# A minibinder against a cyanobacterial NAD(+)--protein-arginine ADP-ribosyltransferase

The binder covers a tyrosine-rich stretch of strands on this ADP-ribosyltransferase, together with a neighbouring helix, a proline-rich loop and several acidic side chains. It has 71 residues, arranged as three helices and a tail. All structures and outcomes described here are computed predictions, and none comes from an assay.

Target sequence: MTQGLPPNQFVTIYKAPKKGKGQKLLEEGFQALDFPYNPPYLDGSCYFAGPNNRSIAEEFNQSYQEGILEVSIDQATYDRDFKPLEYRYDEKDNCDRVEVVVPQSLFPVLNQFPRVLKPR

Starting binder sequence: MYSDSVRRLLWARAERRLDLHRRKAERTGDPRIIARVAAFEQFLAVNEALVRRFGPDALDEVFDASGAANN

A model of the two together, with the target as the first chain:
């Protein structure tokens, strides 16, 4: 590693795991078998609150009470592989809220990054 | 129980995914995608009827039962 280079920036995305699932996601990461193609979801994608929208995960956690999983992704990888997956809602009640919708094909990439499960 | 904000987000997620897959079905003509879209439209229609009949929290169990991934 070159000494003296500035540290890489990181982007954090957030997910409130469903009740009973937080430790599994922390320990095992994102596995396709845990994301079946079931209604109301057509493609088994994993939904994250965007980097400036931790409040989305906080609202889900009010229901699930499992904590908030934080995944920290280096800026270069985020811009290349995850930023194109951002969806900004434009409906009145969800205006400007951003989620990152990660397809199963990117789970191996996602799983390379550090995860922490915060109680809130 | 989900808050009203979370319920609206869950519906927005579902409608967006349907719209994306409808466009893919139109673009490709793939009969597998067409069939999945039709099944999902029926699912949403049934659940809209449940909400109309029983109130907005009727779907909380449906969204909660949809698997660990989809929140």
């Amino acid at each position: 590693m070159t000494q003296g280079l500035p540290p890489n920036q990181f982007v954090t995305i957030y997910k409130a795991p469903k009740k009973g699932k937080g430790q599994k996601l922390l320990e095992e990461g994102f596995q396709a078998l845990d994301f079946p193609y079931n209604p109301p979801y057509l493609d088994g994608s994993c939904y994250f609150a965007g980097p400036n929208n931790r409040s989305i995960a906080e609202e889900f956690n009010q229901s699930y009470q499992e904590g908030i999983l934080e995944v920290s992704i280096d800026q270069a990888t985020y811009d290349r592989d995850f930023k194109p997956l951002e969806y900004r809602y434009d409906e009145k009640d969800n205006c400007d809220r951003v989620e990152v919708v990660v397809p199963q094909s990117l789970f191996p990439v996602l799983n390379q990054f550090p995860r922490v499960l915060k109680p809130r | 129980m989900y808050s009203d904000s979370v319920r609206r987000l869950l519906w927005a997620r579902a409608e967006r995914r349907l719209d994306l897959h409808r466009r893919k079905a139109e673009r490709t003509g793939d009969p597998r995608i067409i069939a999945r879209v039709a099944a999902f439209e029926q699912f949403l229609a049934v659940n809209e009827a449940l909400v109309r009949r029983f109130g907005p929290d009727a779907l909380d169990e449906v969204f909660d039962a949809s698997g660990a991934a989809n929140n």

The binder's first helix runs across target Phe60, Tyr47, Tyr89 and Glu99. Its second helix covers target Pro39, Pro40 and Leu42, while the third helix and tail reach toward target Lys15 and Lys18. Each mutant is made from, and compared with, the working design, meaning the best so far.

## The tail and the proline-rich loop

The first mutant takes binder Gly67 to Trp, and predicted binding holds. The backbone hydrogen bond at this tail position moves from target Lys18 to Tyr41. Binder Phe63 loses its hold on target Lys18 and Pro40, but binder Asp64 gains a salt bridge to that lysine, so the changes may offset one another. Gly67 stays.

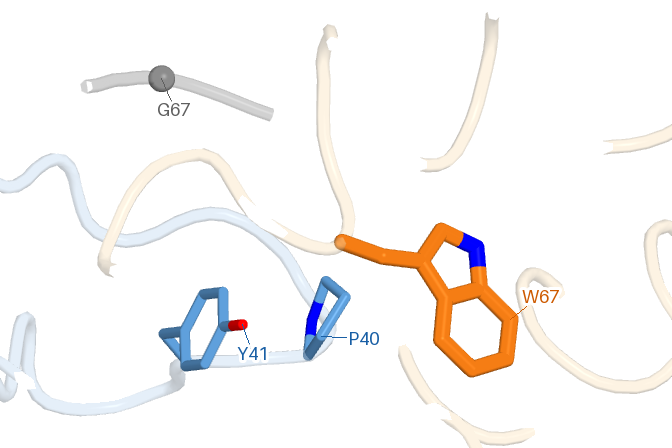
Gly67 to Trp beside target Pro40 and Tyr41, with the old binder overlaid on the new pose, the old side chain gray, the new one orange and target residues blue. Dashes in these pictures mark polar contacts in a single prediction; the discussion ignores those that don't recur across predictions.

Changing binder His21 to Tyr and Arg36 to Tyr is neutral for predicted binding. The pose shifts: position 21, on the first helix, leaves target Leu42 and Asp43 to hydrogen-bond with target Tyr37. Position 36, on the second, leaves that tyrosine for target Pro39 and Pro40. Neither mutation is kept.

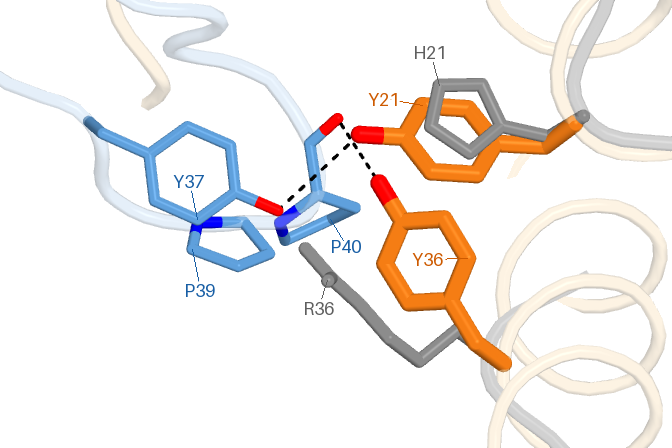
His21 to Tyr and Arg36 to Tyr near target Tyr37, Pro39 and Pro40, with the old binder overlaid on the new pose.

## The first helix and its surroundings

The mutant with binder Arg13 to Leu and Arg16 to Asn is predicted to bind worse and is dropped. Arg13 lies against target Tyr47 and Phe60, hydrogen-bonds to Tyr41 and forms a salt bridge with Glu99. Leucine touches target Tyr47 and Tyr87 but can make neither polar interaction. Binder Asn16 still meets target Tyr87, so position 13 is the likelier culprit, though the pair cannot be separated here.

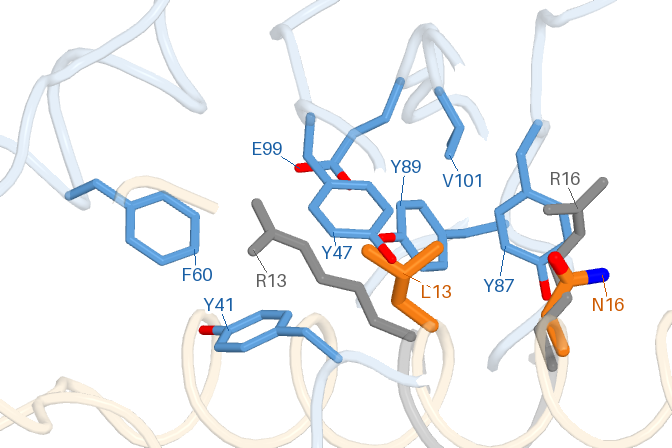
Arg13 to Leu and Arg16 to Asn among target Tyr41, Tyr47, Phe60, Tyr87 and Glu99.

If we change binder Arg17 to Gln, predicted binding improves. The arginine forms a salt bridge with target Asp43. Glutamine instead rests against target Tyr41 and hydrogen-bonds to Asp43, Tyr47 and the Leu42 backbone. Nearby, binder Arg16 gains contacts with target Tyr47 and Val101. A shorter amide that both donates and accepts hydrogen bonds seems to suit this niche better than a long cation. Gln17 enters the working design.

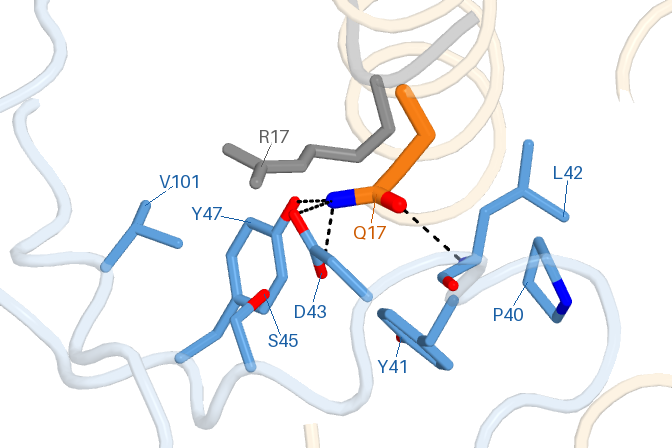
Arg17 to Gln with target Tyr41, Leu42, Asp43 and Tyr47.

With binder Arg13 to Phe and Asp64 to Ala in place, modelled binding is far weaker than for the working design. Phenylalanine retains only the contact with target Tyr47, giving up Tyr41, Phe60 and Glu99. On the third helix, position 64 loses its backbone hydrogen bond to target Lys18. A ring apparently cannot stand in for arginine even among aromatic neighbours, although both mutations may contribute.

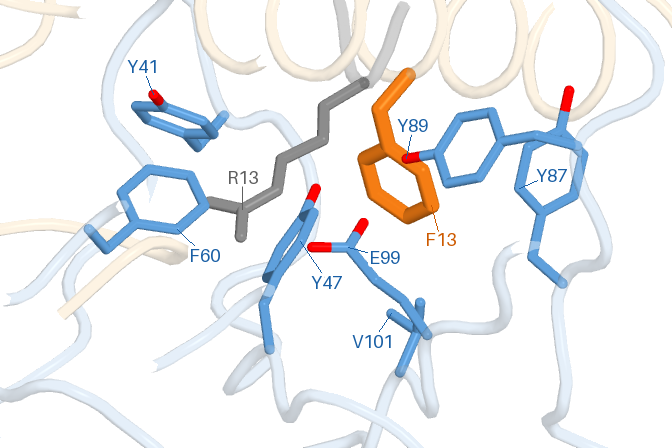
Arg13 to Phe among target Tyr41, Tyr47, Phe60 and Glu99.

The mutant combining binder Arg13 to Leu with Ala69 to Trp behaves as a severely compromised binder in the prediction. Leucine sits against target Tyr41 and Tyr47 without the arginine's hydrogen bond or salt bridge, and binder Gln17 loses its bond to target Asp43. In the tail, position 69 only grazes the target before and after, so the added bulk offers no evident compensation.

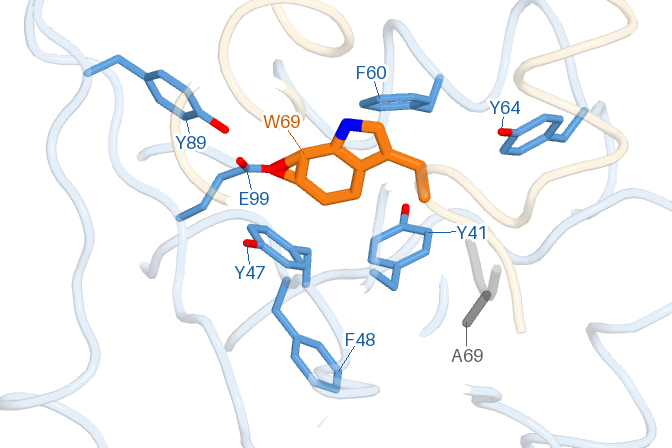
Ala69 to Trp, with the old binder overlaid on the new pose and target Tyr41, Tyr47, Phe48, Phe60 and Tyr64 drawn.

Next comes binder Arg13 to Phe with Phe43 to Arg, and predicted binding worsens sharply. The mutations remove both the arginine that pairs with target Glu99 and the second-helix ring that rests on target Pro39. The mutant cannot be placed reliably on the target, so there are no new contacts to interpret.

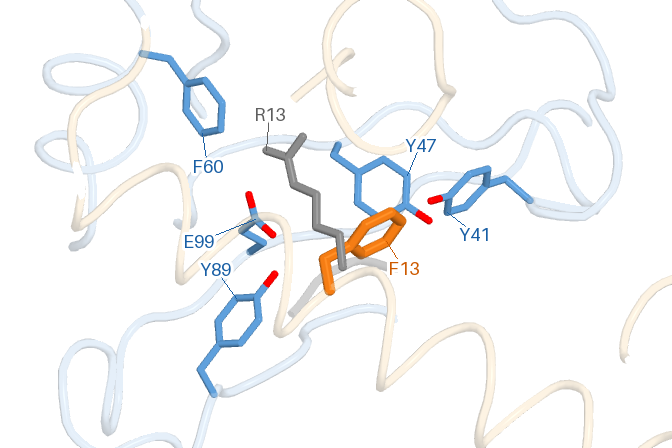
Arg13 to Phe with target Tyr41, Tyr47, Phe60, Tyr89 and Glu99.

Binder Leu9 to Ala is unfavorable for predicted binding. One turn before binder Arg13, the leucine fits among target Phe60, Tyr89 and Glu99. Alanine still touches the rings but no longer reaches the glutamate, and probably leaves the space underfilled. As a single mutation, this ties the loss to position 9, and Leu9 stays.

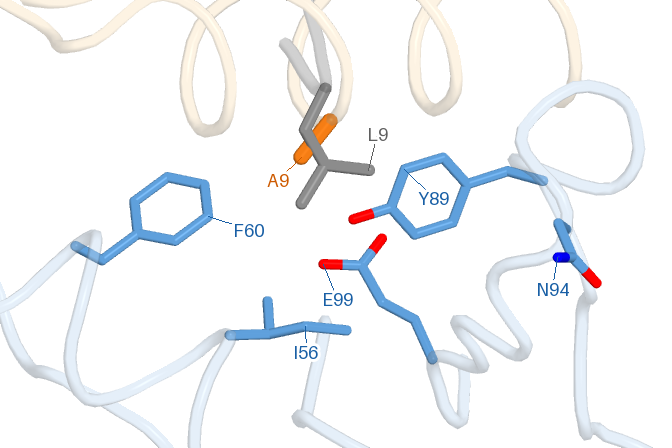
Leu9 to Ala beside target Phe60, Tyr89 and Glu99.

The mutant with binder Arg13 to Met and Ala14 to Val is predicted to bind far worse and is set aside. Methionine lies along target Pro40, Tyr41 and Tyr47, and valine makes fuller contact with that proline than alanine does. Yet the hydrogen bond to target Tyr41 and the salt bridge to Glu99 are gone, suggesting that length and flexibility at position 13 do not replace a charged tip.

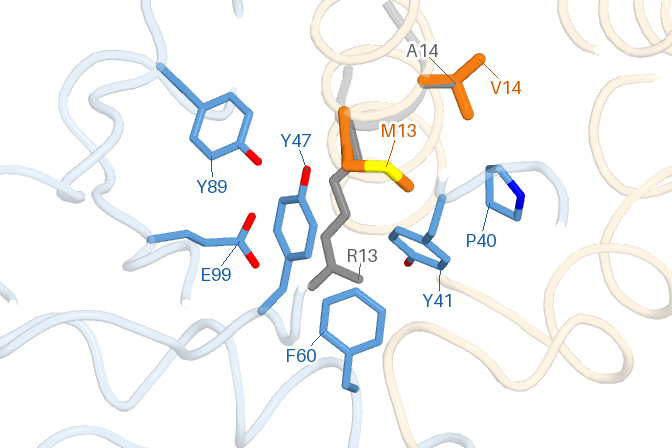
Arg13 to Met and Ala14 to Val with target Pro40, Tyr41, Tyr47 and Glu99.

## The second helix over the prolines

If we introduce binder Phe40 to Leu and Phe43 to Trp, the prediction is stronger binding. Leucine keeps target Pro40 and Leu42 but releases Pro39, while tryptophan spreads across both prolines where phenylalanine meets only Pro39. Binder Ala14 and Gln17 also settle against target Pro40. Prolines stack well on broad aromatic faces, and the smaller leucine may make room for the indole, but neither mutation is tested alone. Both join Gln17 in the working design.

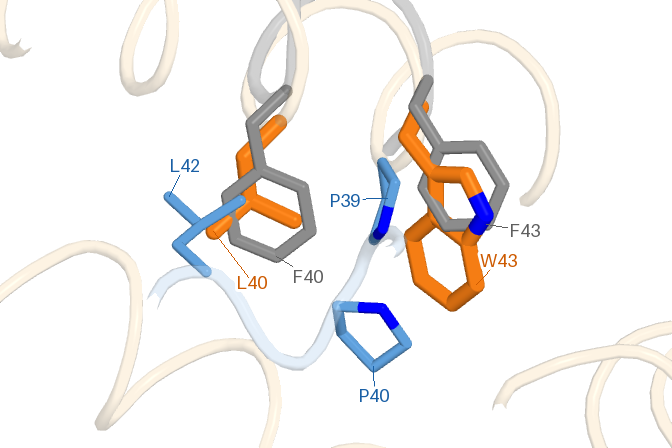
Phe40 to Leu and Phe43 to Trp with target Pro39, Pro40 and Leu42.

With binder His21 to Tyr and Val37 to Met, computed binding is about the same as for the working design. Tyrosine keeps target Leu42 but loses Asp43, and position 37 goes from brushing that leucine to no consistent contact. Binder Gln17 also loses its hydrogen bond to target Tyr47 and some packing; the contacts do not explain why this is tolerated. Neither mutation is carried forward.

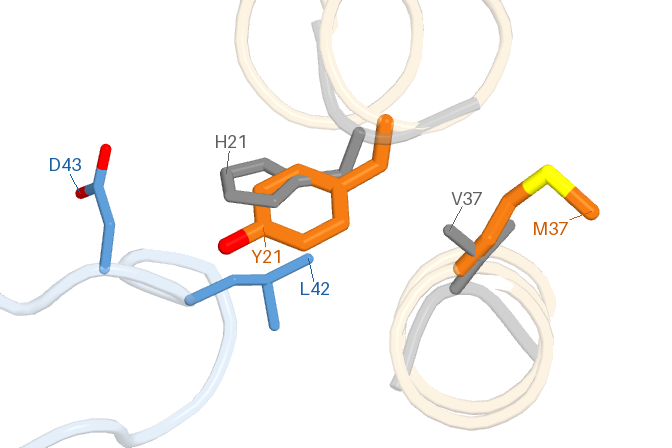
His21 to Tyr and Val37 to Met near target Leu42 and Asp43.

## The strands, the tail and the rim

The mutant carrying binder Ala12 to Gln and Arg16 to His behaves, in the model, like the working design. Glutamine keeps target Tyr89, reaches Glu91 and hydrogen-bonds to Asn94. Histidine preserves the arginine's contacts with target Tyr47, Tyr87 and Val101. The new polar contacts may merely repay the cost of displacing water, and the working design is unchanged.

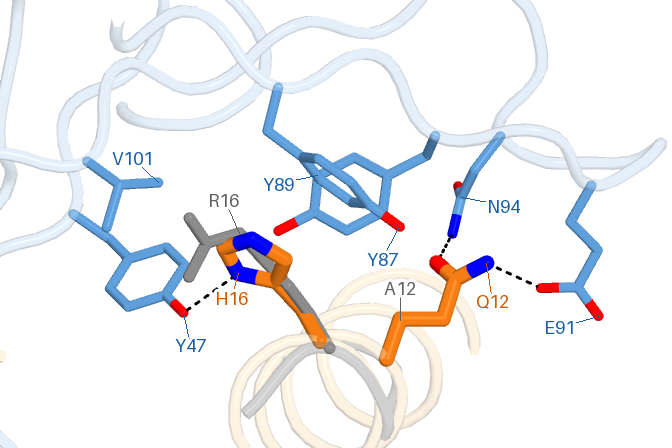
Ala12 to Gln and Arg16 to His with target Tyr47, Tyr87, Tyr89, Glu91, Asn94 and Val101.

At the binder's last residue the mutation is Asn71 to Gln, and predicted binding holds. The longer amide loses a hydrogen bond to the backbone of target Ser45 but still lies against Phe35 and Tyr41. Its own backbone remains bonded to target Lys15 and Tyr47, which may explain the tolerance. Asn71 stays.

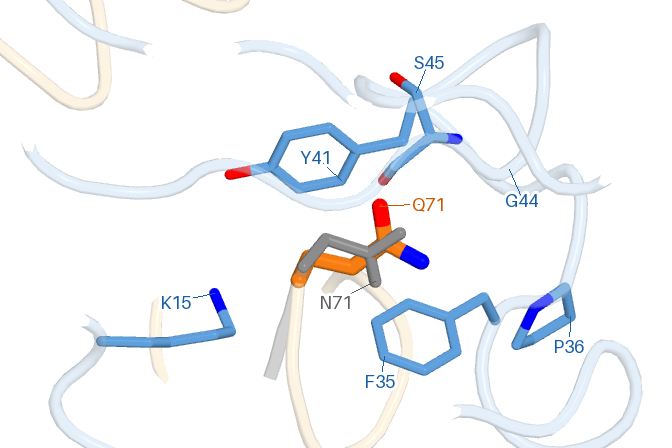
Asn71 to Gln near target Lys15, Phe35, Tyr41 and Ser45.

Binder Asn70 to Asp is neutral for modelled binding. This tail residue keeps its backbone bond to target Lys15, while its side-chain hydrogen bond moves from the backbone of target Ala16 to that of Lys18. Its packing shifts to target Lys21, Leu25 and Phe35. Despite the nearby lysines, no salt bridge forms, and the mutation is not kept.

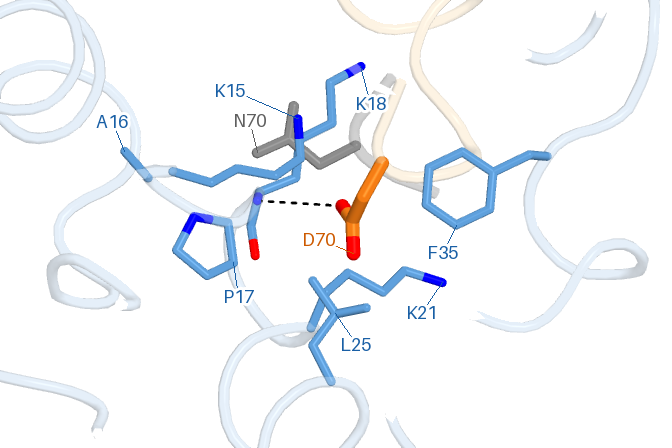
Asn70 to Asp among target Lys15, Ala16, Lys18, Lys21, Leu25 and Phe35.

The mutant with binder Ala12 to Gly and Ala68 to Leu shows no predicted gain or loss. Glycine only skims target Tyr89, where alanine rests, and leucine leaves target Pro36 to graze Lys21. Neither alanine contact appears essential, though nothing is gained by replacing them and both remain.

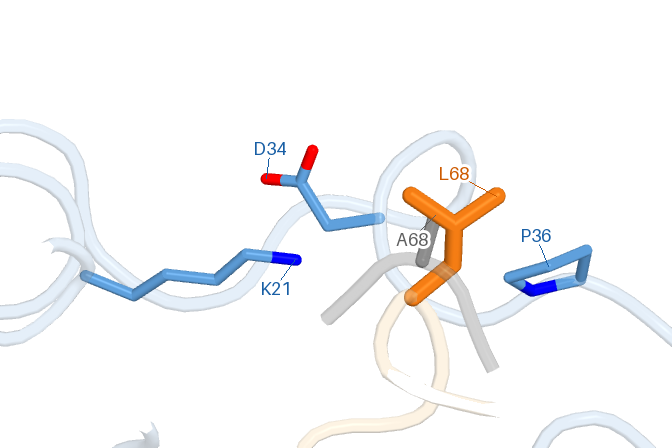
Ala68 to Leu near target Lys21, Asp34 and Pro36.

If we change binder Ser5 to Tyr, expected binding is essentially unchanged. Near the start of the first helix, serine hydrogen-bonds to target Glu59 and Arg97, whereas tyrosine leans against both and against target Ile56. This looks like an even trade of hydrogen bonding for packing, and Ser5 stays.

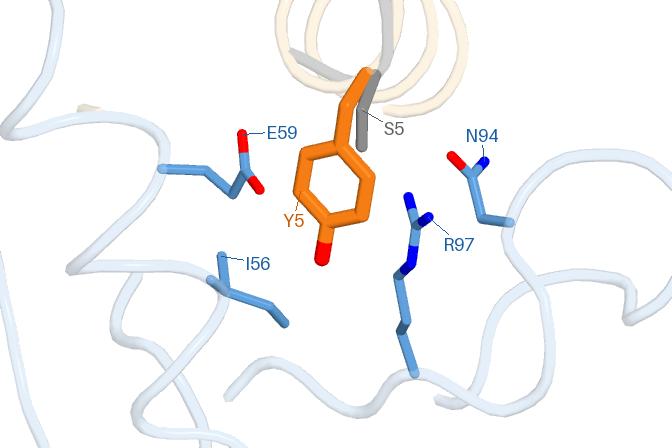
Ser5 to Tyr beside target Ile56, Glu59 and Arg97.

With binder Arg16 to Trp in place, predicted binding roughly matches the working design. Tryptophan retains target Tyr87 but loses Val101 and the hydrogen bond to Tyr47. Those lost contacts therefore seem dispensable, as does the positive charge. The mutation is not adopted.

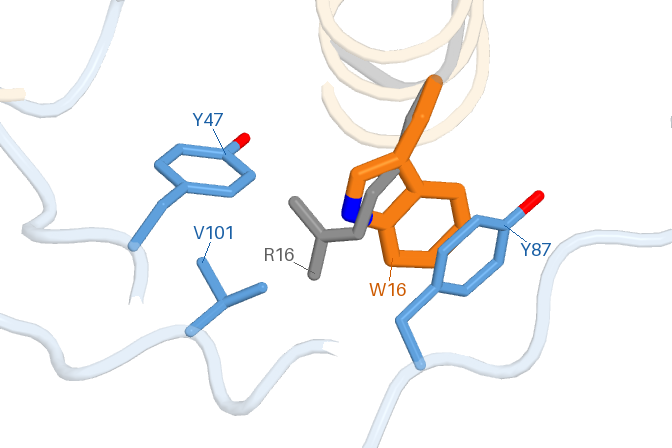
Arg16 to Trp with target Tyr47, Tyr87 and Val101.

## The whole interface

The best design overall carries Arg17 to Gln, Phe40 to Leu and Phe43 to Trp. It is predicted to bind far better than the start, and its interface is modelled with confidence.

Final binder sequence: MYSDSVRRLLWARAERQLDLHRRKAERTGDPRIIARVAALEQWLAVNEALVRRFGPDALDEVFDASGAANN

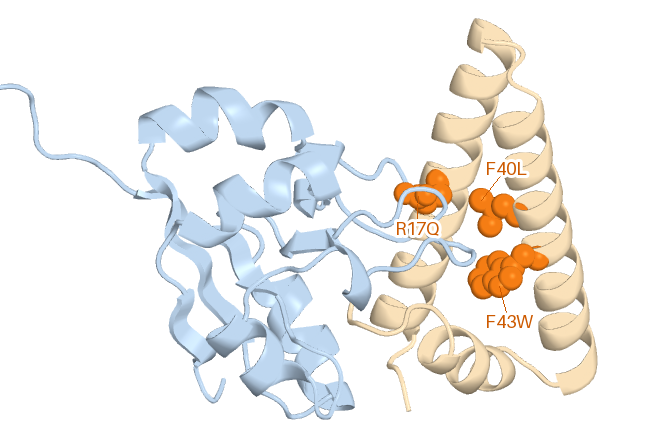
The final complex, with the target pale blue, the binder pale orange and the side chains that differ from the start as orange spheres.

The predictions favor a first helix with arginine at binder position 13, lying across the target's aromatic rings and bonding to target Tyr41 and Glu99. Every mutant with a nonpolar residue there fares worse, although each carries a second mutation. They also favor leucine's bulk at binder position 9, against target Phe60 and Tyr89, and glutamine's amide at 17, beside target Asp43 and Tyr47. Over target Pro39, Pro40 and Leu42, the preferred pair is binder Leu40 with Trp43.

Binder positions 5, 12, 16, 21, 36 and 37 and much of the tail accept some substitutions without predicted benefit, so extra bulk or contacts there need not help. What the predictions argue against is trimming binder Leu9 to alanine or trading the charged tip of Arg13 for hydrophobic packing alone.